# Mutating a minibinder against a bulb-type lectin domain protein

Our target is the bulb-type lectin domain-containing protein from Hymenobacter montanus.

Here is the target sequence: MKSTLKFSLFTALLSLGLAGCSKEEAPTPKAPSAATTTADTNGENRLRVGERLTTNQFLQSPNGQYRLVMQSDGNLVIYRLADLSARWSSRTAGTPGAFCTMQGDGNFVVYAPNGRPRASTGARTGFRNDHYAFLADNGTLFLAIAGYGVVAVNR

And here is the starting minibinder: MLRKIGTFKWESEDGTRSIIYEAYVDKDEDGNYIVYYKGIEGNIKDLSEKELMEVYLEVNEYYDENLAQ

Every structure and binding outcome we discuss is a computational prediction, and none comes from an experiment.

1. We begin with I44T and N60S. The binder's Ile44, in a loop, rests on target Gly149, and its helix residue Asn60 lies against target Arg155. Following these mutations, the binder is predicted to bind less tightly, so the start remains our working design. The binder shifts, Thr44 only grazes target Gly147, and Ser60 has no lasting partner. The smaller side chains may fill these spots less well.

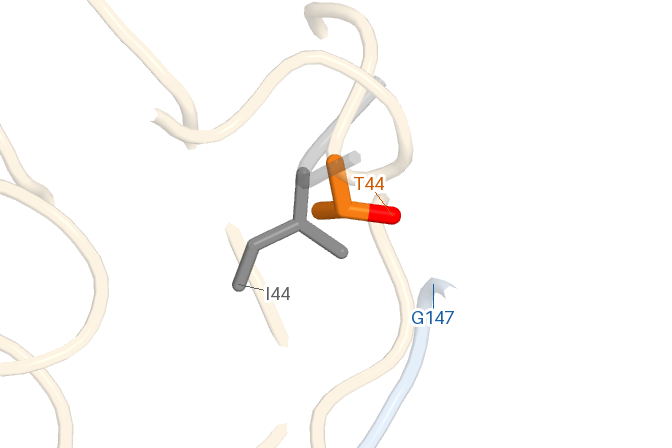
I44T beside target Gly147, with the old side chain in gray, the new in orange and the target in blue. Dashes in these pictures mark polar contacts in a single prediction; the text follows the consensus of the predictions, so the two can differ.

2. Now take K38L and Y56V. Lys38, on the binder's third strand, brushes target Tyr148. Tyr56, on the helix, hydrogen-bonds to target Arg87 and nestles against Thr140, Phe142, Ala152 and Arg155. Under these mutations, predicted affinity goes down sharply. The variant cannot be placed reliably on the target. Valine is probably too small to cover the tyrosine's patch, though K38L may contribute.

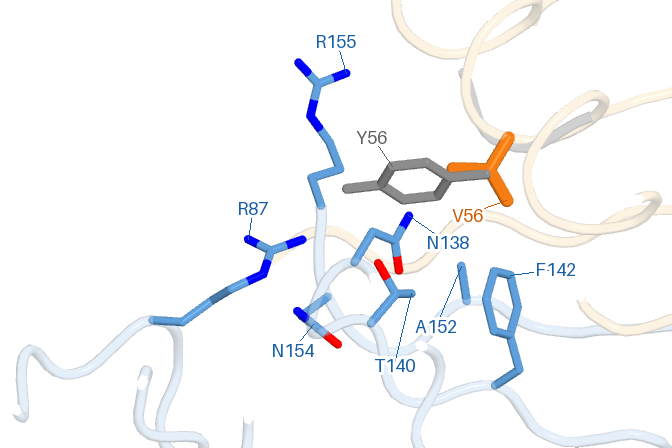
Y56V with target Arg87, Thr140, Phe142, Ala152 and Arg155.

3. I34V and Y37H both sit on the third strand. Ile34 touches target Thr121, while Tyr37 pairs its backbone with target Val150 and leans on Val150 and Ala152. The computed consequence for complex formation is a loss. The binder sits differently, with Val34 on target Tyr148, Gly149 and Val151. His37 still meets Val150 but lacks the backbone bond, and may be too polar for this spot.

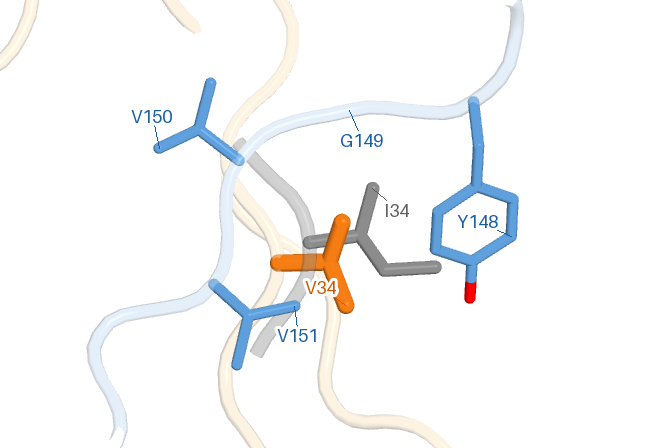
I34V with target Tyr148, Gly149, Val150 and Val151.

4. This round combines I34V, at the contact with target Thr121, with D64I on the helix, where Asp64 forms a salt bridge to target Arg155. In this variant, predicted recognition is far poorer than in the working design. No dependable bound arrangement emerges. Losing the charge pair is a plausible cause, but neither mutation is tested alone.

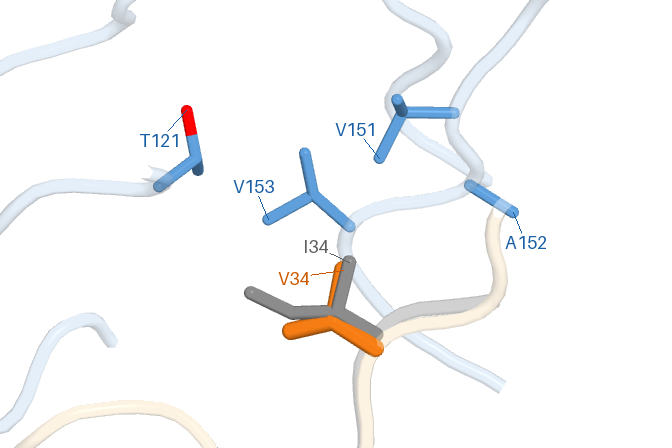
I34V with target Thr121, Val151, Ala152 and Val153.

5. The binder's helix is changed by E49Y alone. Glu49 hydrogen-bonds to target Asn45, makes a salt bridge with Arg46 and rests on Phe134. What follows for predicted binding is severe impairment. The binder's placement becomes uncertain, and we can infer that a bulky, neutral ring is a poor substitute for a carboxylate beside that arginine.

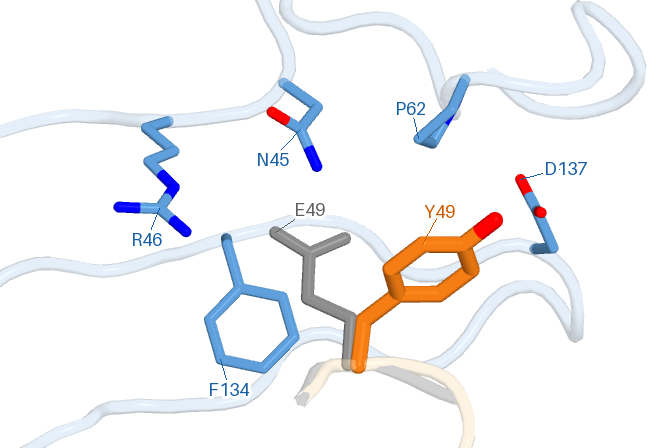
E49Y with target Asn45, Arg46 and Phe134.

6. Next come V35W and Y37E. The binder's Val35 and Tyr37 make backbone hydrogen bonds to target Ala152 and Val150, joining strand to strand. Versus the working design, this variant is expected to be much the weaker binder. It has no well-defined position on the target. Tryptophan could crowd the strand pairing, or glutamate could bring a charge onto a nonpolar surface.

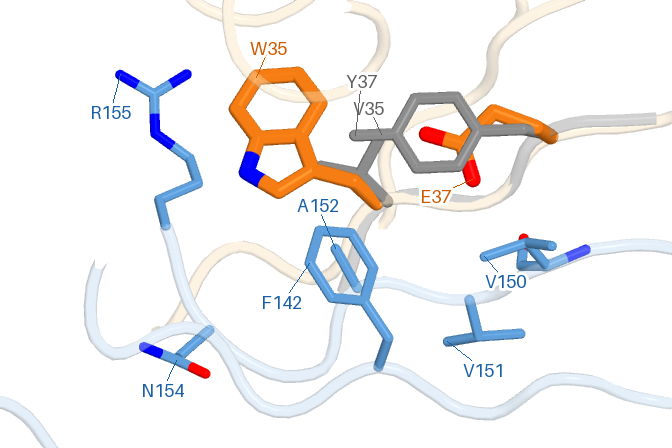
V35W and Y37E with target Phe142, Val150, Ala152 and Arg155.

7. Consider Y37T and D64Y, replacing the strand tyrosine over target Val150 and Ala152 and the helix aspartate paired with target Arg155. Following these mutations, the binder is predicted to hold on far less tightly. We have no trustworthy complex to inspect. Threonine's short reach and the missing negative charge are both candidate explanations.

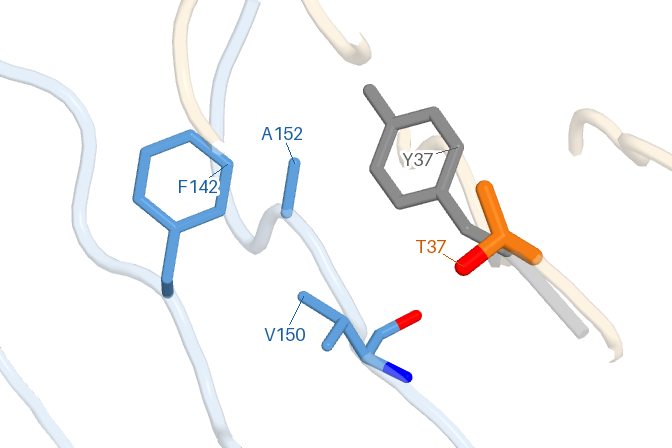
Y37T with target Phe142, Val150 and Ala152.

8. L52E changes a helix leucine that sits against target Phe134 and Val150. Under this mutation, computed affinity goes down. The binder adopts another orientation, in which Glu52 hydrogen-bonds to target Tyr132. Burying a charge is costly, so glutamate probably cannot settle into the hydrophobic place that leucine occupies.

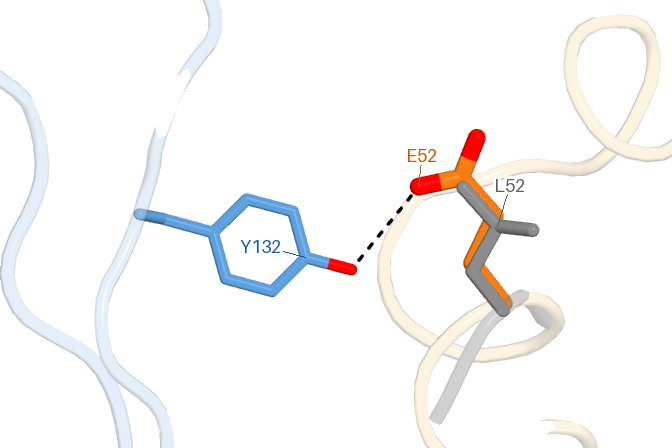
L52E with target Tyr132.

9. Back on the third strand, we have Y36N. Tyr36 hydrogen-bonds to target Arg124 and lies against Arg124, Tyr148 and Val151. The predicted consequence for complex formation is a large loss. The model finds no convincing way to seat the variant. Asparagine can still make hydrogen bonds, so what it lacks is likely the ring's reach and broad surface.

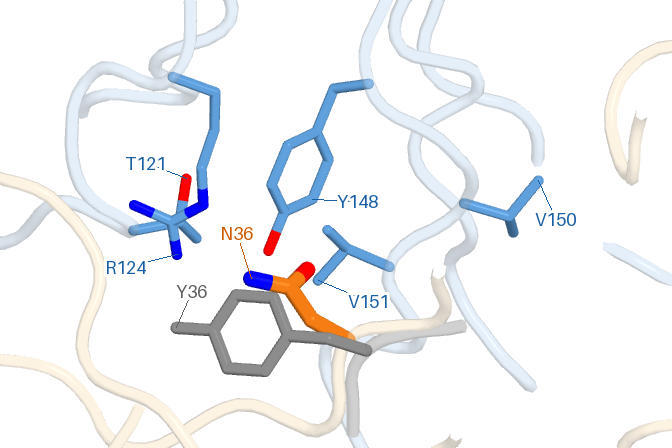
Y36N with target Arg124, Tyr148 and Val151.

10. Y37W changes the strand residue over target Val150 and Ala152, and M53A changes a helix residue touching target Ala136, Asp137 and Asn138. In this variant, modelled recognition is far poorer, and we are still working from the starting design. Trp37 keeps the old contacts and adds target Phe142, while Ala53 only skims Asn138 and Phe142. Binder Tyr56 trades its hydrogen bond with target Arg87 for one to the Asn154 backbone. Alanine may leave a gap, or tryptophan may be too bulky despite its added contact.

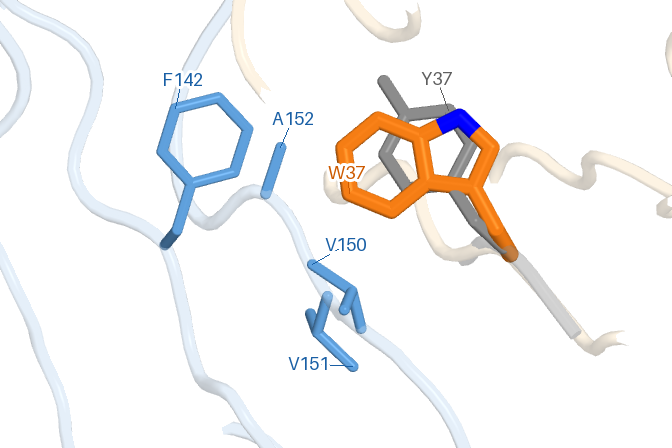
Y37W with target Phe142, Val150, Val151 and Ala152.

11. The binder is now changed by K38R and M53Q. Lys38 scarcely reaches target Tyr148, and Met53 covers the target's Ala136 to Asn138 stretch. What follows for predicted binding is enhancement, and both mutations enter the working design. Arg38 settles against Tyr148, while Gln53 touches target Ala136, Asn138 and Phe142 and hydrogen-bonds to the Asn138 backbone. Arginine's flat end suits an aromatic neighbor, and glutamine offers a polar tip at about methionine's length. Either could account for the gain.

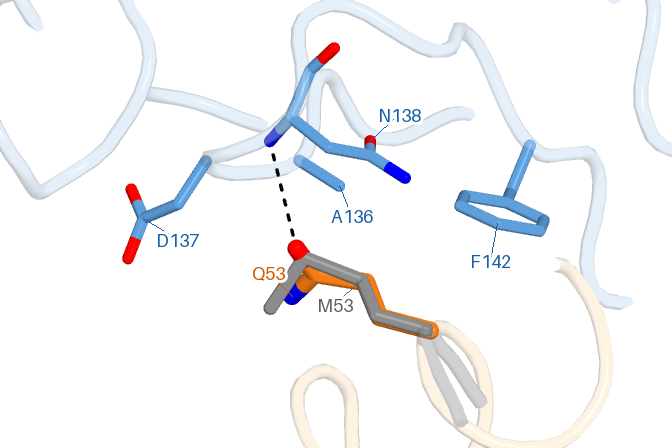
M53Q with target Ala136, Asp137, Asn138 and Phe142.

12. Here Y37M comes on its own, replacing the strand tyrosine that contacts target Val150 and Ala152. Versus the working design, this is predicted to be the stronger binder, so we carry it forward. Met37 retains the backbone bond and packing with Val150 but gives up Ala152. Elsewhere, binder Lys45 and Tyr56 gain hydrogen bonds to the backbones of target Asp130 and Asn154, respectively. Perhaps a flexible, nonpolar side chain lets the surrounding interface settle better.

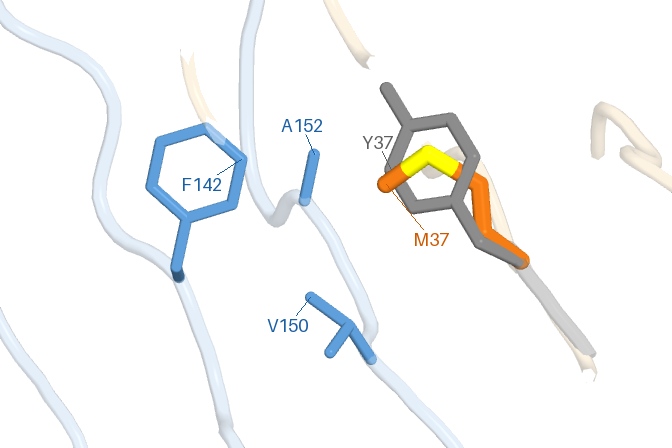
Y37M with target Phe142, Val150 and Ala152.

13. We return to the helix with L52K and N60L. Leu52 rests on target Phe134 and Val150, and Asn60 on target Arg155. Following these mutations, the binder is expected to bind much less tightly. Its position on the target is unresolved. As with L52E, a charge on the hydrophobic patch is a likely problem, although N60L may add to it.

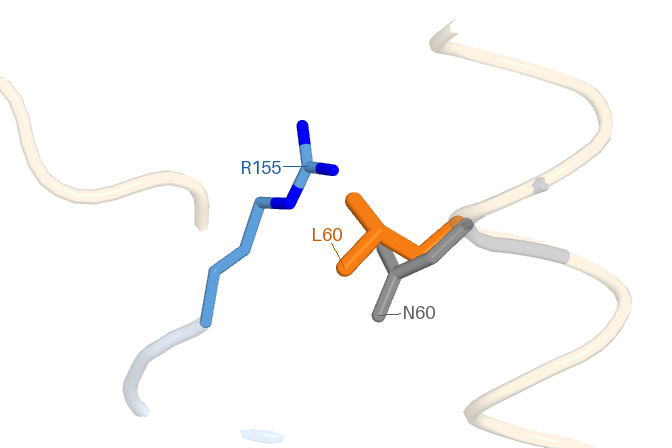
N60L with target Arg155.

14. Now look at R38Y and Q53Y. In the working design, Arg38 lies against target Tyr148 and hydrogen-bonds to its backbone, while Gln53 touches target Ala136 and Phe142. Under these mutations, predicted affinity goes down. The binder shifts, leaving Tyr38 in faint contact with target Tyr148 and Gly149, and Tyr53 against Asn138. Binder Tyr33 gains a backbone bond to target Arg155, and binder Tyr63 leans on that arginine. These additions apparently do not repay what the more flexible side chains provide.

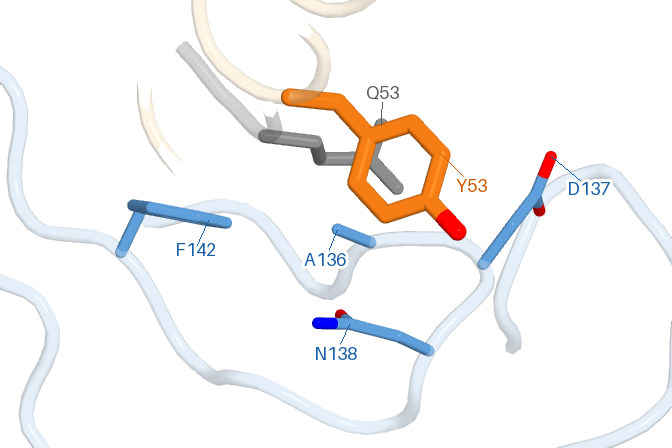
Q53Y with target Ala136, Asp137, Asn138 and Phe142.

15. This round brings K45N and E54D. The binder's loop residue Lys45 hydrogen-bonds to the backbone of target Asp130 and lies along Ala144, Ile145 and Ala146. Glu54, on the helix, has no persistent target partner. The computed consequence for complex formation is a gain, and both mutations are kept. Binder Asn45 touches target Gly149 and hydrogen-bonds to its backbone, while Asp54 remains unengaged. The binder shifts, so that its Asp26 forms a salt bridge with target Arg124, its Asp28 meets Thr121, and its Glu29 pairs backbones with Ser120. Binder Tyr33, Tyr36 and Arg38 lose their packing against target Arg155, Val151 and Tyr148, respectively. The repositioning may explain the gain, but we cannot assign it to either mutation.

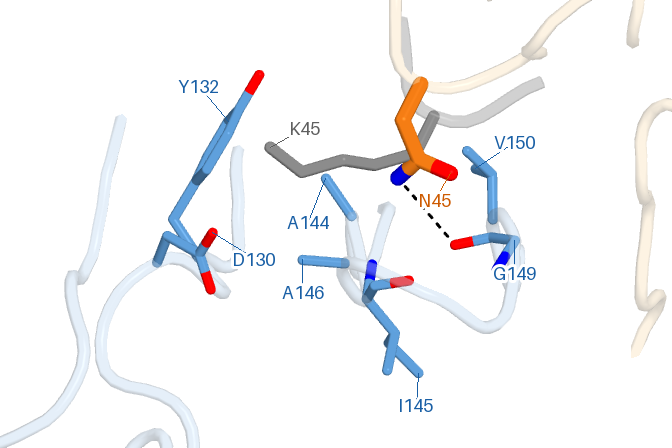
K45N with target Asp130, Ala144, Ile145, Ala146 and Gly149.

16. Take Y36F and D64G. The binder's Tyr36 now rests on target Tyr148 and hydrogen-bonds to its backbone, and Asp64 still pairs with target Arg155. In this variant, predicted recognition is poorer than in the working design. Phe36 touches target Tyr148 and Gly149 without the hydrogen bond, and Gly64 makes no lasting contact. The binder shifts, and its Asp26 loses the salt bridge to target Arg124. The missing polar interactions probably matter, and glycine may also loosen the helix.

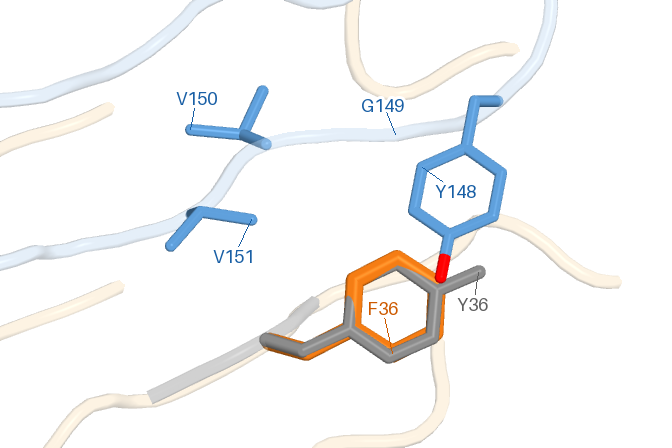
Y36F with target Tyr148, Gly149, Val150 and Val151.

The best design overall is the one from round 15. It carries Y37M, K38R, K45N, M53Q and E54D, has a confidently modelled interface, and is predicted to bind far better than the start.

Here is its sequence: MLRKIGTFKWESEDGTRSIIYEAYVDKDEDGNYIVYMRGIEGNINDLSEKELQDVYLEVNEYYDENLAQ

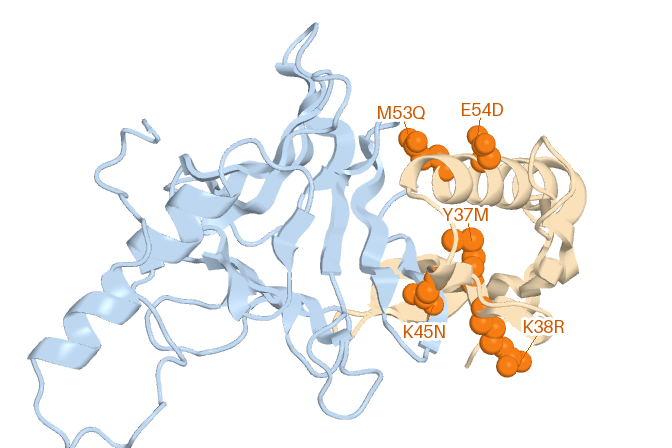
The final complex, with the target in pale blue, the binder in pale orange and the side chains that differ from the start as orange spheres.

So what does this target want? The predictions favor a binder strand whose positions 35 and 37 pair backbones with target Ala152 and Val150. They prefer tyrosine at 36 and flexible, nonpolar methionine at 37. On the binder's helix, they favor an acid at 49 for target Arg46, and hydrophobic leucine at 52 for Phe134 and Val150.

The remaining preferences come from paired mutations and are less certain. On the helix, they are glutamine at 53 for the target backbone at Asp137 and Asn138, a large aromatic at 56 over target Thr140 and Phe142, and asparagine at 60 with aspartate at 64 for target Arg155. Elsewhere, they are arginine at 38, and isoleucine at 44 with asparagine at 45 beside target Gly149, in an arrangement that lets binder Asp26 reach target Arg124.

The predictions argue against a charge at 52, a short side chain at 36 and a neutral ring at 49. More tentatively, they disfavor small polar or charged residues at 37, tryptophan at 35 or 37, shrinking 53 or 56, and giving up the acid at 64.